# Designing an antibody Fv against a DUF2526 domain-containing protein

Target, a DUF2526 domain-containing protein: MSHLEEVVTRVDAAIKESVIAHMNELLVELSNDPELSREDRYTQQQRLRNTIAHHGRHHQEEVEARREQLTKNGTIL

Starting Fv, with heavy (HC) and light (LC) chains each numbered sequentially: VH: EVQLQQSGAELVRAGSSVKMSCKASGYTFTKYLMNWVKQRPGQGLEWIGYIYPKNGYTKYNEKFKGKTTLTVDKSSSTAYMQLRSLTSEDSAVYFCARSLAILDSWAMAYWGQGTTLTVSS VL: DIQMTQTTSSLSASLGDRVTISCRASQDVKKFLNWYQQKPDGTVSLLIYYASKLHSGVPSRFSGSGSGTDYSLTISNLEQEDIATYFCQQDFSSSWTFGGGTKLEIK

The two are predicted to dock like this:
């Protein structure tokens, strides 16, 4: 397995885990990897950044959905 | 204070091999990529490859695979480039050049003075 | 490989002039574009990295700009010591490439 394949596997796993702190740690690790080209690093980092941005949007949507549900159930907020 | 001191000019016969050196000082040798660059007379610059001295990882320009071997001696802070099966096309000045910090940029910030190689038939 | 093109191979200007040297990449290099100076004695120095960042110790009359495929190096207030050949170089892909160079002469 090549180094790029190992990195892709690690990025896939981090995305599936979907923990923002762990994805941020991997972003930093990729920035220090002398065996990745800038192009390959950019590609994998962009995958992580897109997931982090989507996670933030999804969380915001969940907060709004829960607030709506609580309001329907008569909970005063 | 970063200095890269390259070995002297070489005159060699076609078909032979040569190994030139680049001695580094003024910084932590294992922390930065070391590059090699070719310049034929009156022509531009051509990247050969880099070596990461910490672990010996090498990346080559595909054009130079099979022609070139990059190595380091960490104990003497010296990088080496070997060229094999020399032809007149290998007559050039060869530079070593240290990249900036891996996190920031791989731009070649510090250059040696160059080693002139002349290949005779 | 990403080809780097400097269409102007040589350029003459007067002391005090502002000159701009162009560099075009065959594909987007995401600002991973560097500029080097080679003096007539063969000495090579880094001027600019990441399209616009000035390397330590380089005079502020040097600046870089650009994005995507189009980049430029600008030298304001040209001085005698600026006689040199200027090369762009991309370090974005796995195989780094230089432009053909622009030789600057002072009238």
């Amino acid at each position: 397995m090549s180094h790029l394949e190992e990195v892709v596997t690690r990025v896939d796993a981090a995305i599936k885990e979907s923990v923002i702190a762990h994805m941020n740690e991997l972003l930093v690790e990729l920035s220090n990897d002398p065996e990745l080209s800038r192009e390959d690093r950019y590609t994998q980092q962009q995958r992580l950044r897109n997931t982090i941005a989507h996670h933030g949007r999804h969380h915001q949507e969940e907060v709004e959905a829960r607030r709506e549900q609580l309001t329907k159930n008569g909970t005063i907020l | 204070e970063v200095q890269l001191q390259q070995s002297g000019a070489e005159l060699v016969r076609a078909g032979s091999s040569v190994k030139m050196s680049c001695k580094a000082s003024g910084y932590t040798f294992t922390k930065y990529l070391m590059n090699w660059v070719k310049q034929r007379p009156g022509q531009g610059l051509e990247w050969i490859g880099y070596i990461y001295p910490k672990n010996g990882y090498t990346k080559y320009n595909e054009k130079f695979k099979g022609k070139t071997t990059l190595t380091v001696d960490k104990s003497s802070s010296t990088a080496y480039m070997q060229l094999r099966s020399l032809t007149s096309e290998d007559s050039a000045v060869y530079f070593c050049a240290r990249s900036l910090a891996i996190l920031d940029s791989w731009a070649m910030a510090y250059w040696g003075q160059g080693t002139t190689l002349t290949v005779s038939s | 490989d990403i080809q780097m093109t400097q269409t102007t191979s040589s350029l003459s200007a007067s002391l005090g002039d502002r000159v701009t040297i162009s560099c075009r990449a065959s594909q987007d290099v995401k600002k991973f574009l560097n500029w080097y100076q080679q003096k007539p004695d063969g000495t090579v120095s880094l001027l600019i990295y990441y399209a616009s960042k000035l390397h330590s110790g380089v005079p502020s009359r040097f600046s870089g700009s650009g994005s995507g495929t189009d980049y430029s190096l600008t030298i304001s207030n040209l001085e005698q010591e600026d006689i040199a050949t200027y090369f762009c170089q991309q370090d974005f892909s796995s195989s780094w490439t230089f432009g053909g160079g622009t030789k600057l002469e002072i009238k």

All structures and outcomes here are computed rather than measured, and real binding may differ.

## The heavy-chain loops

Is HC Y57F/I102L/L103M worth introducing?

Result: Probably, yes. A gain in binding is predicted. In CDR-H2, HC Tyr57 rests against Glu35 in a loop of the target, while Phe, lacking the hydroxyl, also reaches target Pro34. In CDR-H3, HC Leu102 keeps the contacts that Ile makes with target Asn32 and Pro34. The longer, flexible HC Met103 adds target Asn32 to an existing contact with Ser31. Broader packing may explain the gain, though no mutation can be credited alone. All three are carried forward into the parent sequence, the best design so far.

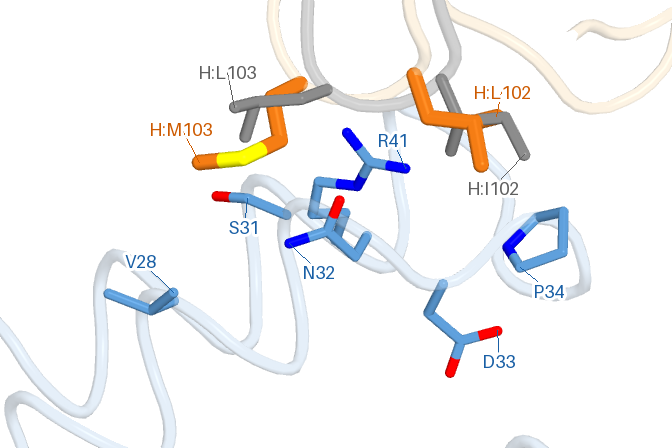
HC I102L/L103M near target Ser31, Asn32 and Pro34, with old side chains in gray, new ones in orange and target residues in blue. Each close-up shows one of several predicted models, with close polar atoms joined by dashes; a bond that most other predictions lack is treated as absent in the text.

## CDR-L1, CDR-L3 and their heavy-chain partners

In the model, does HC L102I with LC F32R/S94Y tighten or loosen the complex?

Result: It loosens the modelled complex greatly, leaving no reliable binding pose. In the parent, LC Phe32 in CDR-L1 lies against target Arg38, so an Arg here could bring like charges together. LC Ser94 only grazes target Ser37, and Tyr may be too bulky there. HC Ile102, already present in the starting design, seems a less likely cause. The parent sequence stays.

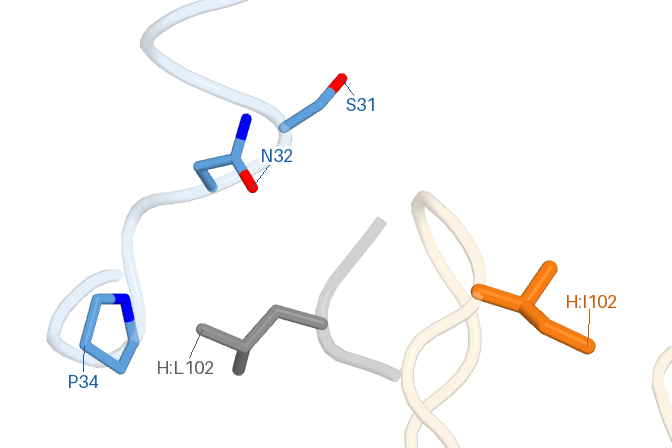
HC L102I overlaid on the parent pose, beside target Ser31, Asn32 and Pro34.

If I introduce HC M103S with LC F92V, does binding go down?

Result: Yes, predicted binding drops sharply, and the model cannot place the Fv with confidence. LC Phe92 in CDR-L3 normally makes backbone hydrogen bonds with target Arg38 and Glu39 and packs against them and Tyr42. Val offers much less surface to this helix, just as Ser offers less than HC Met103 to target Ser31 and Asn32. Either loss could matter, and neither mutation is kept.

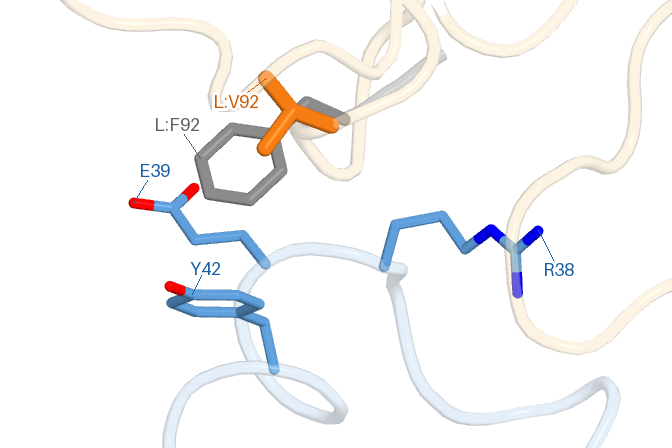
LC F92V overlaid on the parent pose, beside target Arg38, Glu39 and Tyr42.

Is binding preserved, improved or reduced by HC Y52W with LC F92Y/S94L?

Result: Greatly reduced, according to the model, with no dependable pose. Each side chain grows. HC Tyr52, which sits against target Pro34, becomes a double ring; LC Phe92 gains a hydroxyl by the target helix; and LC Ser94, near target Ser37, becomes large and nonpolar. Crowding is plausible, but its source cannot be singled out. The parent sequence is retained.

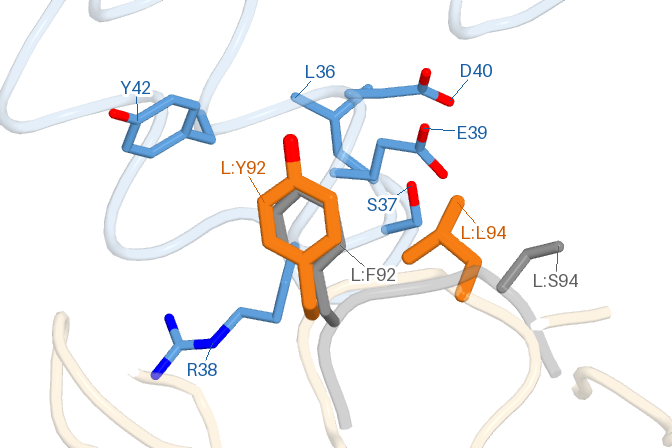
LC F92Y/S94L overlaid on the parent pose, beside the target stretch from Leu36 to Asp40 and Tyr42.

## CDR-H3 and the surrounding loops

Would HC A101N/M103K/S105D be a worthwhile change to CDR-H3?

Result: Probably not; binding is predicted to fall. HC Lys103 keeps contact with target Ser31 and forms a backbone hydrogen bond to Arg41, but gives up the packing that Met has on Asn32. HC Phe57 also loses target Pro34. HC Asp105, like Ser, only brushes target Arg38, so its charge earns no salt bridge. HC position 101 has no steady contact as Ala or Asn. The lost packing may outweigh the new bond, and the parent sequence stands.

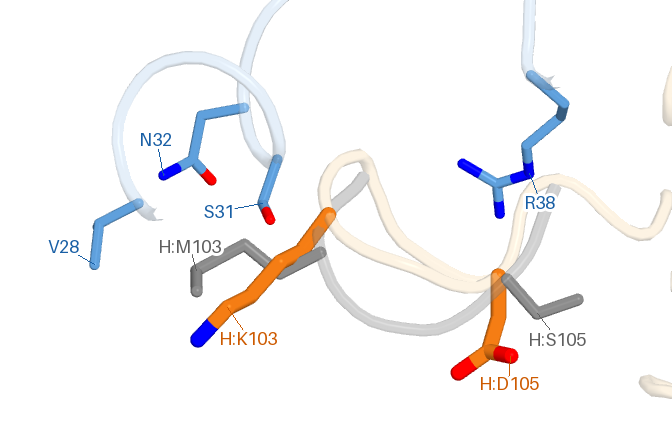
HC M103K/S105D near target Val28, Ser31, Asn32 and Arg38.

Does HC Y52L with LC S93H make the modelled complex tighter or looser?

Result: Much looser; no trustworthy pose is predicted. Leu removes the flat ring that HC Tyr52 lays against target Pro34, and aromatic rings often pair well with proline. His adds bulk where LC Ser93 lightly touches target Ser37 and Glu39. Both replacements tried for HC Tyr52 fare badly, though always alongside other mutations. The parent is unchanged.

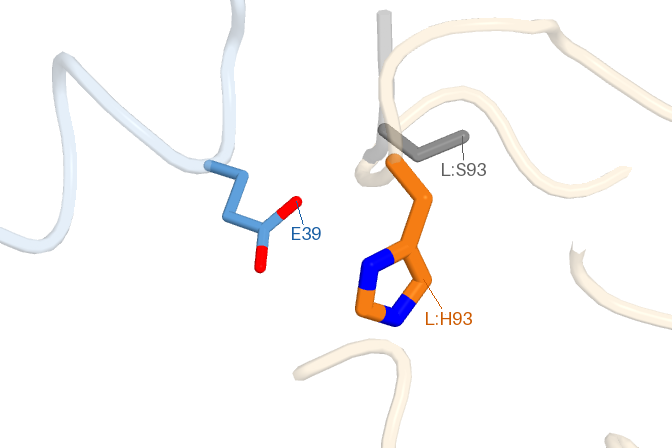
LC S93H overlaid on the parent pose, beside target Glu39.

Does binding go down if I introduce LC F32I/D91V/F92R?

Result: Yes, it is predicted to fall steeply, and the Fv has no settled position. These mutations rewrite the surroundings of target Arg38. The rings of LC Phe32 and Phe92 that pack on it disappear, as does the nearby negative charge of LC Asp91, while a positive charge arrives. That combination probably suits an arginine poorly. None is carried forward.

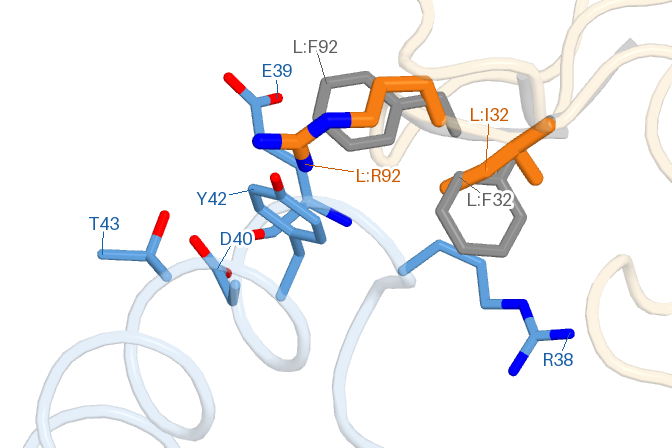
LC F32I/F92R overlaid on the parent pose, beside target Arg38, Glu39 and Tyr42.

Following HC M103E/S105D, is binding preserved, improved or reduced?

Result: Reduced, in the prediction. HC Glu103 holds on to target Ser31 but loses Asn32, and HC Asp105 again stays at the fringe of target Arg38. Lys and Glu both do worse than Met, which may mean HC position 103 prefers an uncharged side chain. Both trials also contain HC S105D, however, so that could be responsible instead. The parent sequence stays.

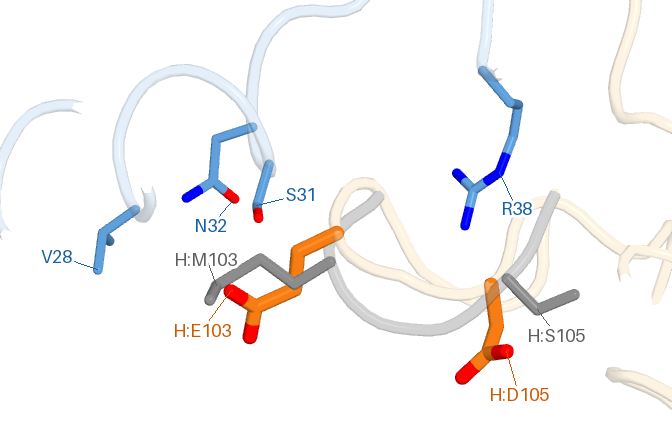
HC M103E/S105D near target Val28, Ser31, Asn32 and Arg38.

## Around target Arg38 and Pro34

Is LC F32Y/D91Q worth making?

Result: Probably not, as weaker binding is expected. LC Tyr32 packs on target Arg38 as Phe does, and LC Gln91 remains as marginal a contact as Asp. Elsewhere, HC Met103 loses target Ser31. Removing a negative charge near the arginine may contribute, but the contacts at the mutated positions do not explain the decline. Neither mutation is kept.

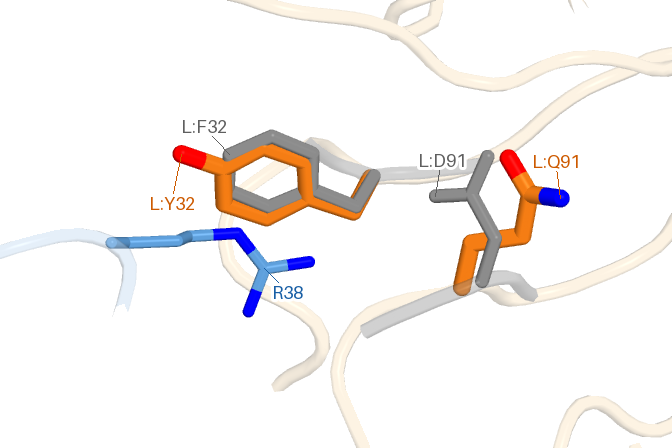
LC F32Y/D91Q beside target Arg38, with the parent overlaid on the variant's pose.

Does the model show a tighter or a looser complex for HC F57H/L102R with LC F92G?

Result: A far looser one, with no confidently modelled arrangement. HC Phe57 and Leu102 both cover target Pro34 in the parent, and His and Arg make that cover more polar. Gly removes the entire LC Phe92 side chain from target Arg38, Glu39 and Tyr42. Both the loop and the helix of the target may therefore lose support. The parent sequence is retained.

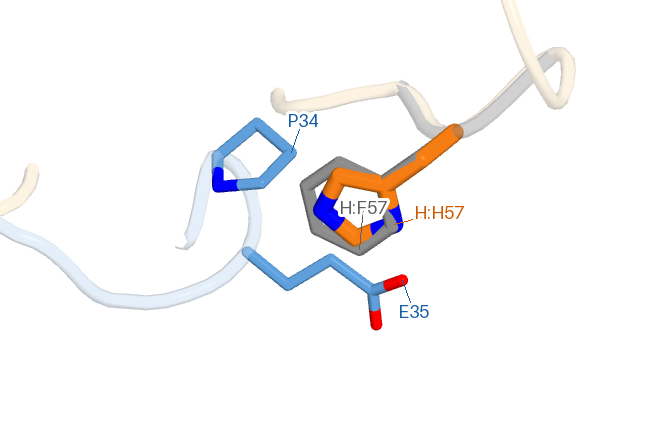
HC F57H overlaid on the parent pose, beside target Pro34 and Glu35.

If I make HC L102I with LC D91E, does binding drop?

Result: No, predicted binding holds about steady. Glu is one methylene longer than Asp, and LC Glu91 turns a glancing contact with target Arg38 into a salt bridge. HC Ile102 packs on target Asn32 and Pro34 as Leu does, but HC Phe57 slips off Pro34. The gain and loss may cancel, and the parent sequence stays.

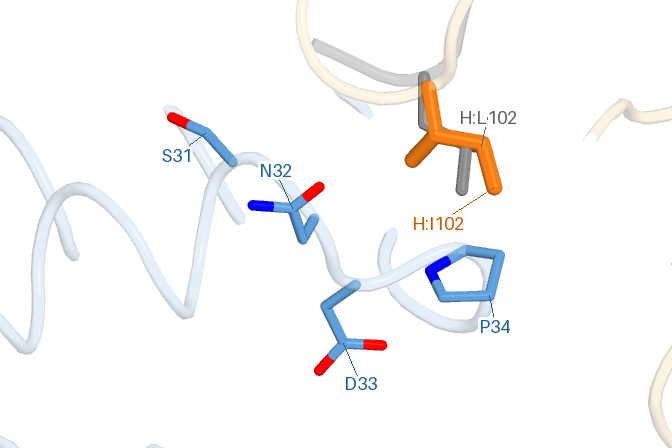
HC L102I near target Ser31, Asn32, Asp33 and Pro34.

Does HC L102G with LC D91E preserve, improve or reduce binding?

Result: It improves predicted binding. LC Glu91 again forms the salt bridge with target Arg38. HC Gly102 gives up packing on target Asn32 and Pro34 and only skims Ser31 and Arg38, but its neighbors rearrange. HC Trp106 leaves target Arg38 and gains Asn32 and Asp33. HC Met103 lets go of target Asn32, now lies against Leu27 and Ser31, and gains a backbone hydrogen bond to Arg38.

This variant differs from the previous trial only at HC position 102, so Gly is favored over Ile when LC Glu91 is present. Its small size or flexibility probably lets CDR-H3 settle differently. Both mutations join the parent sequence.

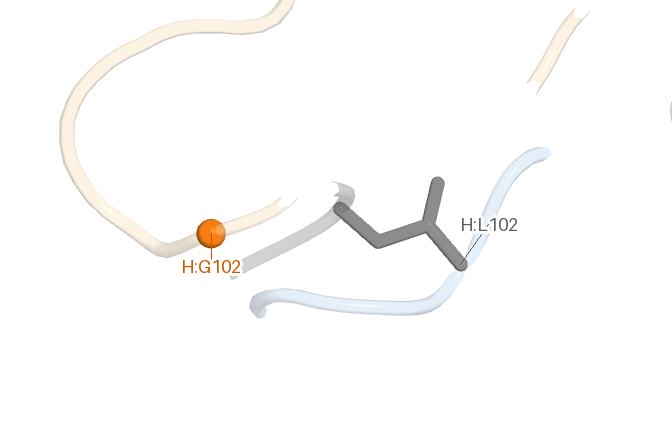
HC L102G with the earlier parent overlaid on the variant's pose, and no target residue close enough to be drawn.

## The heavy-chain loops and CDR-L1

Would HC T28N/G102P/M103V be worth adding?

Result: Probably not; a large loss of binding is predicted. HC Pro102 only grazes target Pro34. The shorter HC Val103 keeps the backbone hydrogen bond to target Arg38 but trades Leu27 and Ser31 for Asn32. HC Trp106 shifts from target Asn32 and Asp33 back to Arg38, and HC Phe57 loses Pro34. A hydrogen bond from HC Asn55 to target Glu35 evidently fails to compensate. HC position 28 in CDR-H1 makes no steady contact either way. Rigid Pro and branched Val may undo the loop's new fit, and the parent sequence stands.

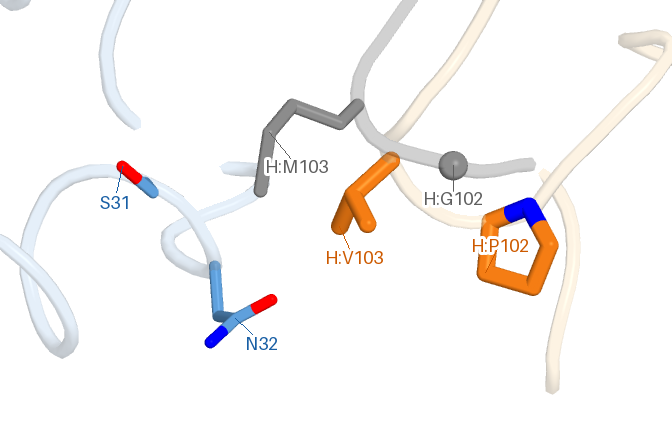
HC G102P/M103V beside target Ser31 and Asn32, with the parent overlaid on the variant's pose.

In the model, is the complex tightened or loosened by HC L33F/F57L?

Result: It is loosened severely, and no credible pose is predicted. HC Leu33 in CDR-H1 lies just within reach of target Pro34, where Phe could crowd the contact. Leu at HC position 57 removes the ring covering target Pro34 and Glu35. Both changes keep a nonpolar side chain, which suggests that shape matters here too. Neither is kept.

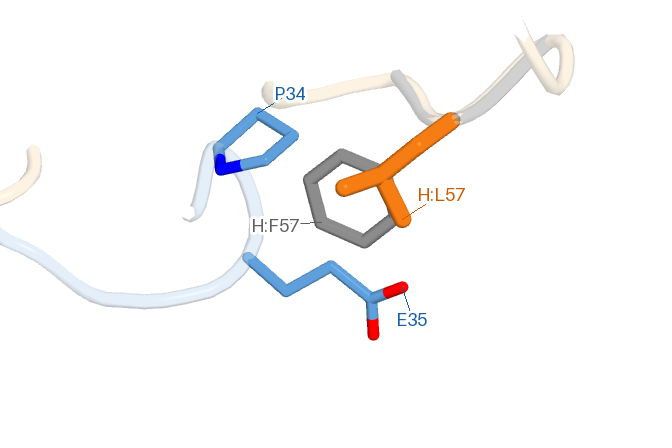
HC F57L overlaid on the parent pose, beside target Pro34 and Glu35.

With HC F57E and LC F32Y, does binding go down?

Result: Yes, the model predicts a steep drop and finds no reliable pose. HC Glu57 swaps a ring for a negative charge next to target Glu35, which may repel it. LC Tyr32 adds a hydroxyl where Phe packs on target Arg38 and Tyr42. LC F32Y is compatible with a pose in its earlier trial, so HC F57E is the likelier cause, though the parent has changed since. The parent sequence stays.

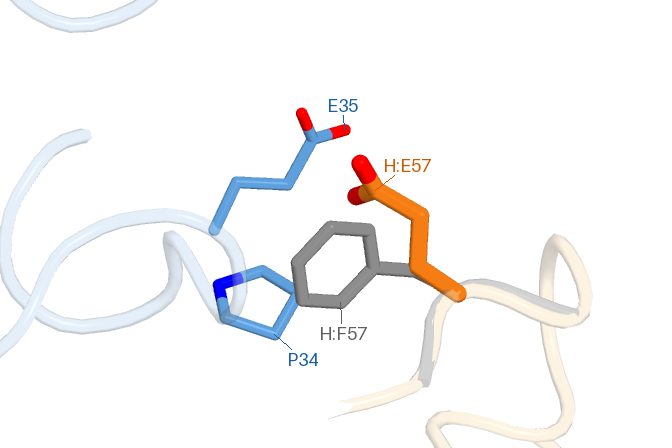
HC F57E overlaid on the parent pose, beside target Pro34 and Glu35.

## What the target wants from a binder

The best design overall carries HC Y57F/I102G/L103M and LC D91E. It is predicted to bind far better than the starting Fv, with moderate confidence in the modelled interface.

Final sequence: VH: EVQLQQSGAELVRAGSSVKMSCKASGYTFTKYLMNWVKQRPGQGLEWIGYIYPKNGFTKYNEKFKGKTTLTVDKSSSTAYMQLRSLTSEDSAVYFCARSLAGMDSWAMAYWGQGTTLTVSS VL: DIQMTQTTSSLSASLGDRVTISCRASQDVKKFLNWYQQKPDGTVSLLIYYASKLHSGVPSRFSGSGSGTDYSLTISNLEQEDIATYFCQQEFSSSWTFGGGTKLEIK

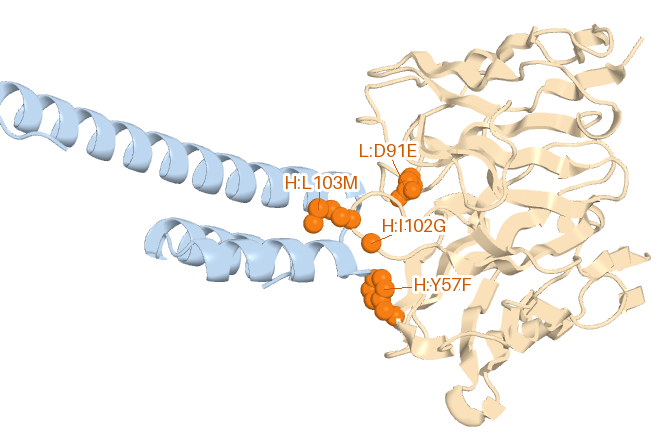
The whole final complex, with the target in pale blue, the binder in pale orange and side chains that differ from the start as orange spheres.

The predictions favor aromatic rings around target Pro34. HC Tyr52, Phe57 and Trp106 pack against it, and HC Tyr50 hydrogen bonds to its backbone. In CDR-H3 they favor Gly at HC position 102 beside a long, uncharged Met103 that reaches target Leu27 and Ser31, with HC Trp106 also covering target Asn32, Asp33 and Arg41.

On the helix bearing target Arg38, the favored arrangement is Phe at LC positions 32 and 92, packing on target Arg38 and Tyr42, with the LC Phe92 backbone bonded to target Arg38 and Glu39. LC Lys30 also rests on target Tyr42. LC Glu91 is long enough for a salt bridge to target Arg38, although a predicted gain appears only together with HC Gly102.

The predictions disfavor replacing HC Tyr52, HC Phe57, LC Phe32 or LC Phe92, shortening or charging HC Met103, and enlarging LC Ser93 or Ser94. They also discourage positive charge near target Arg38 and negative charge near target Glu35. These cautions all come from combined mutations, so each is less certain for any single position.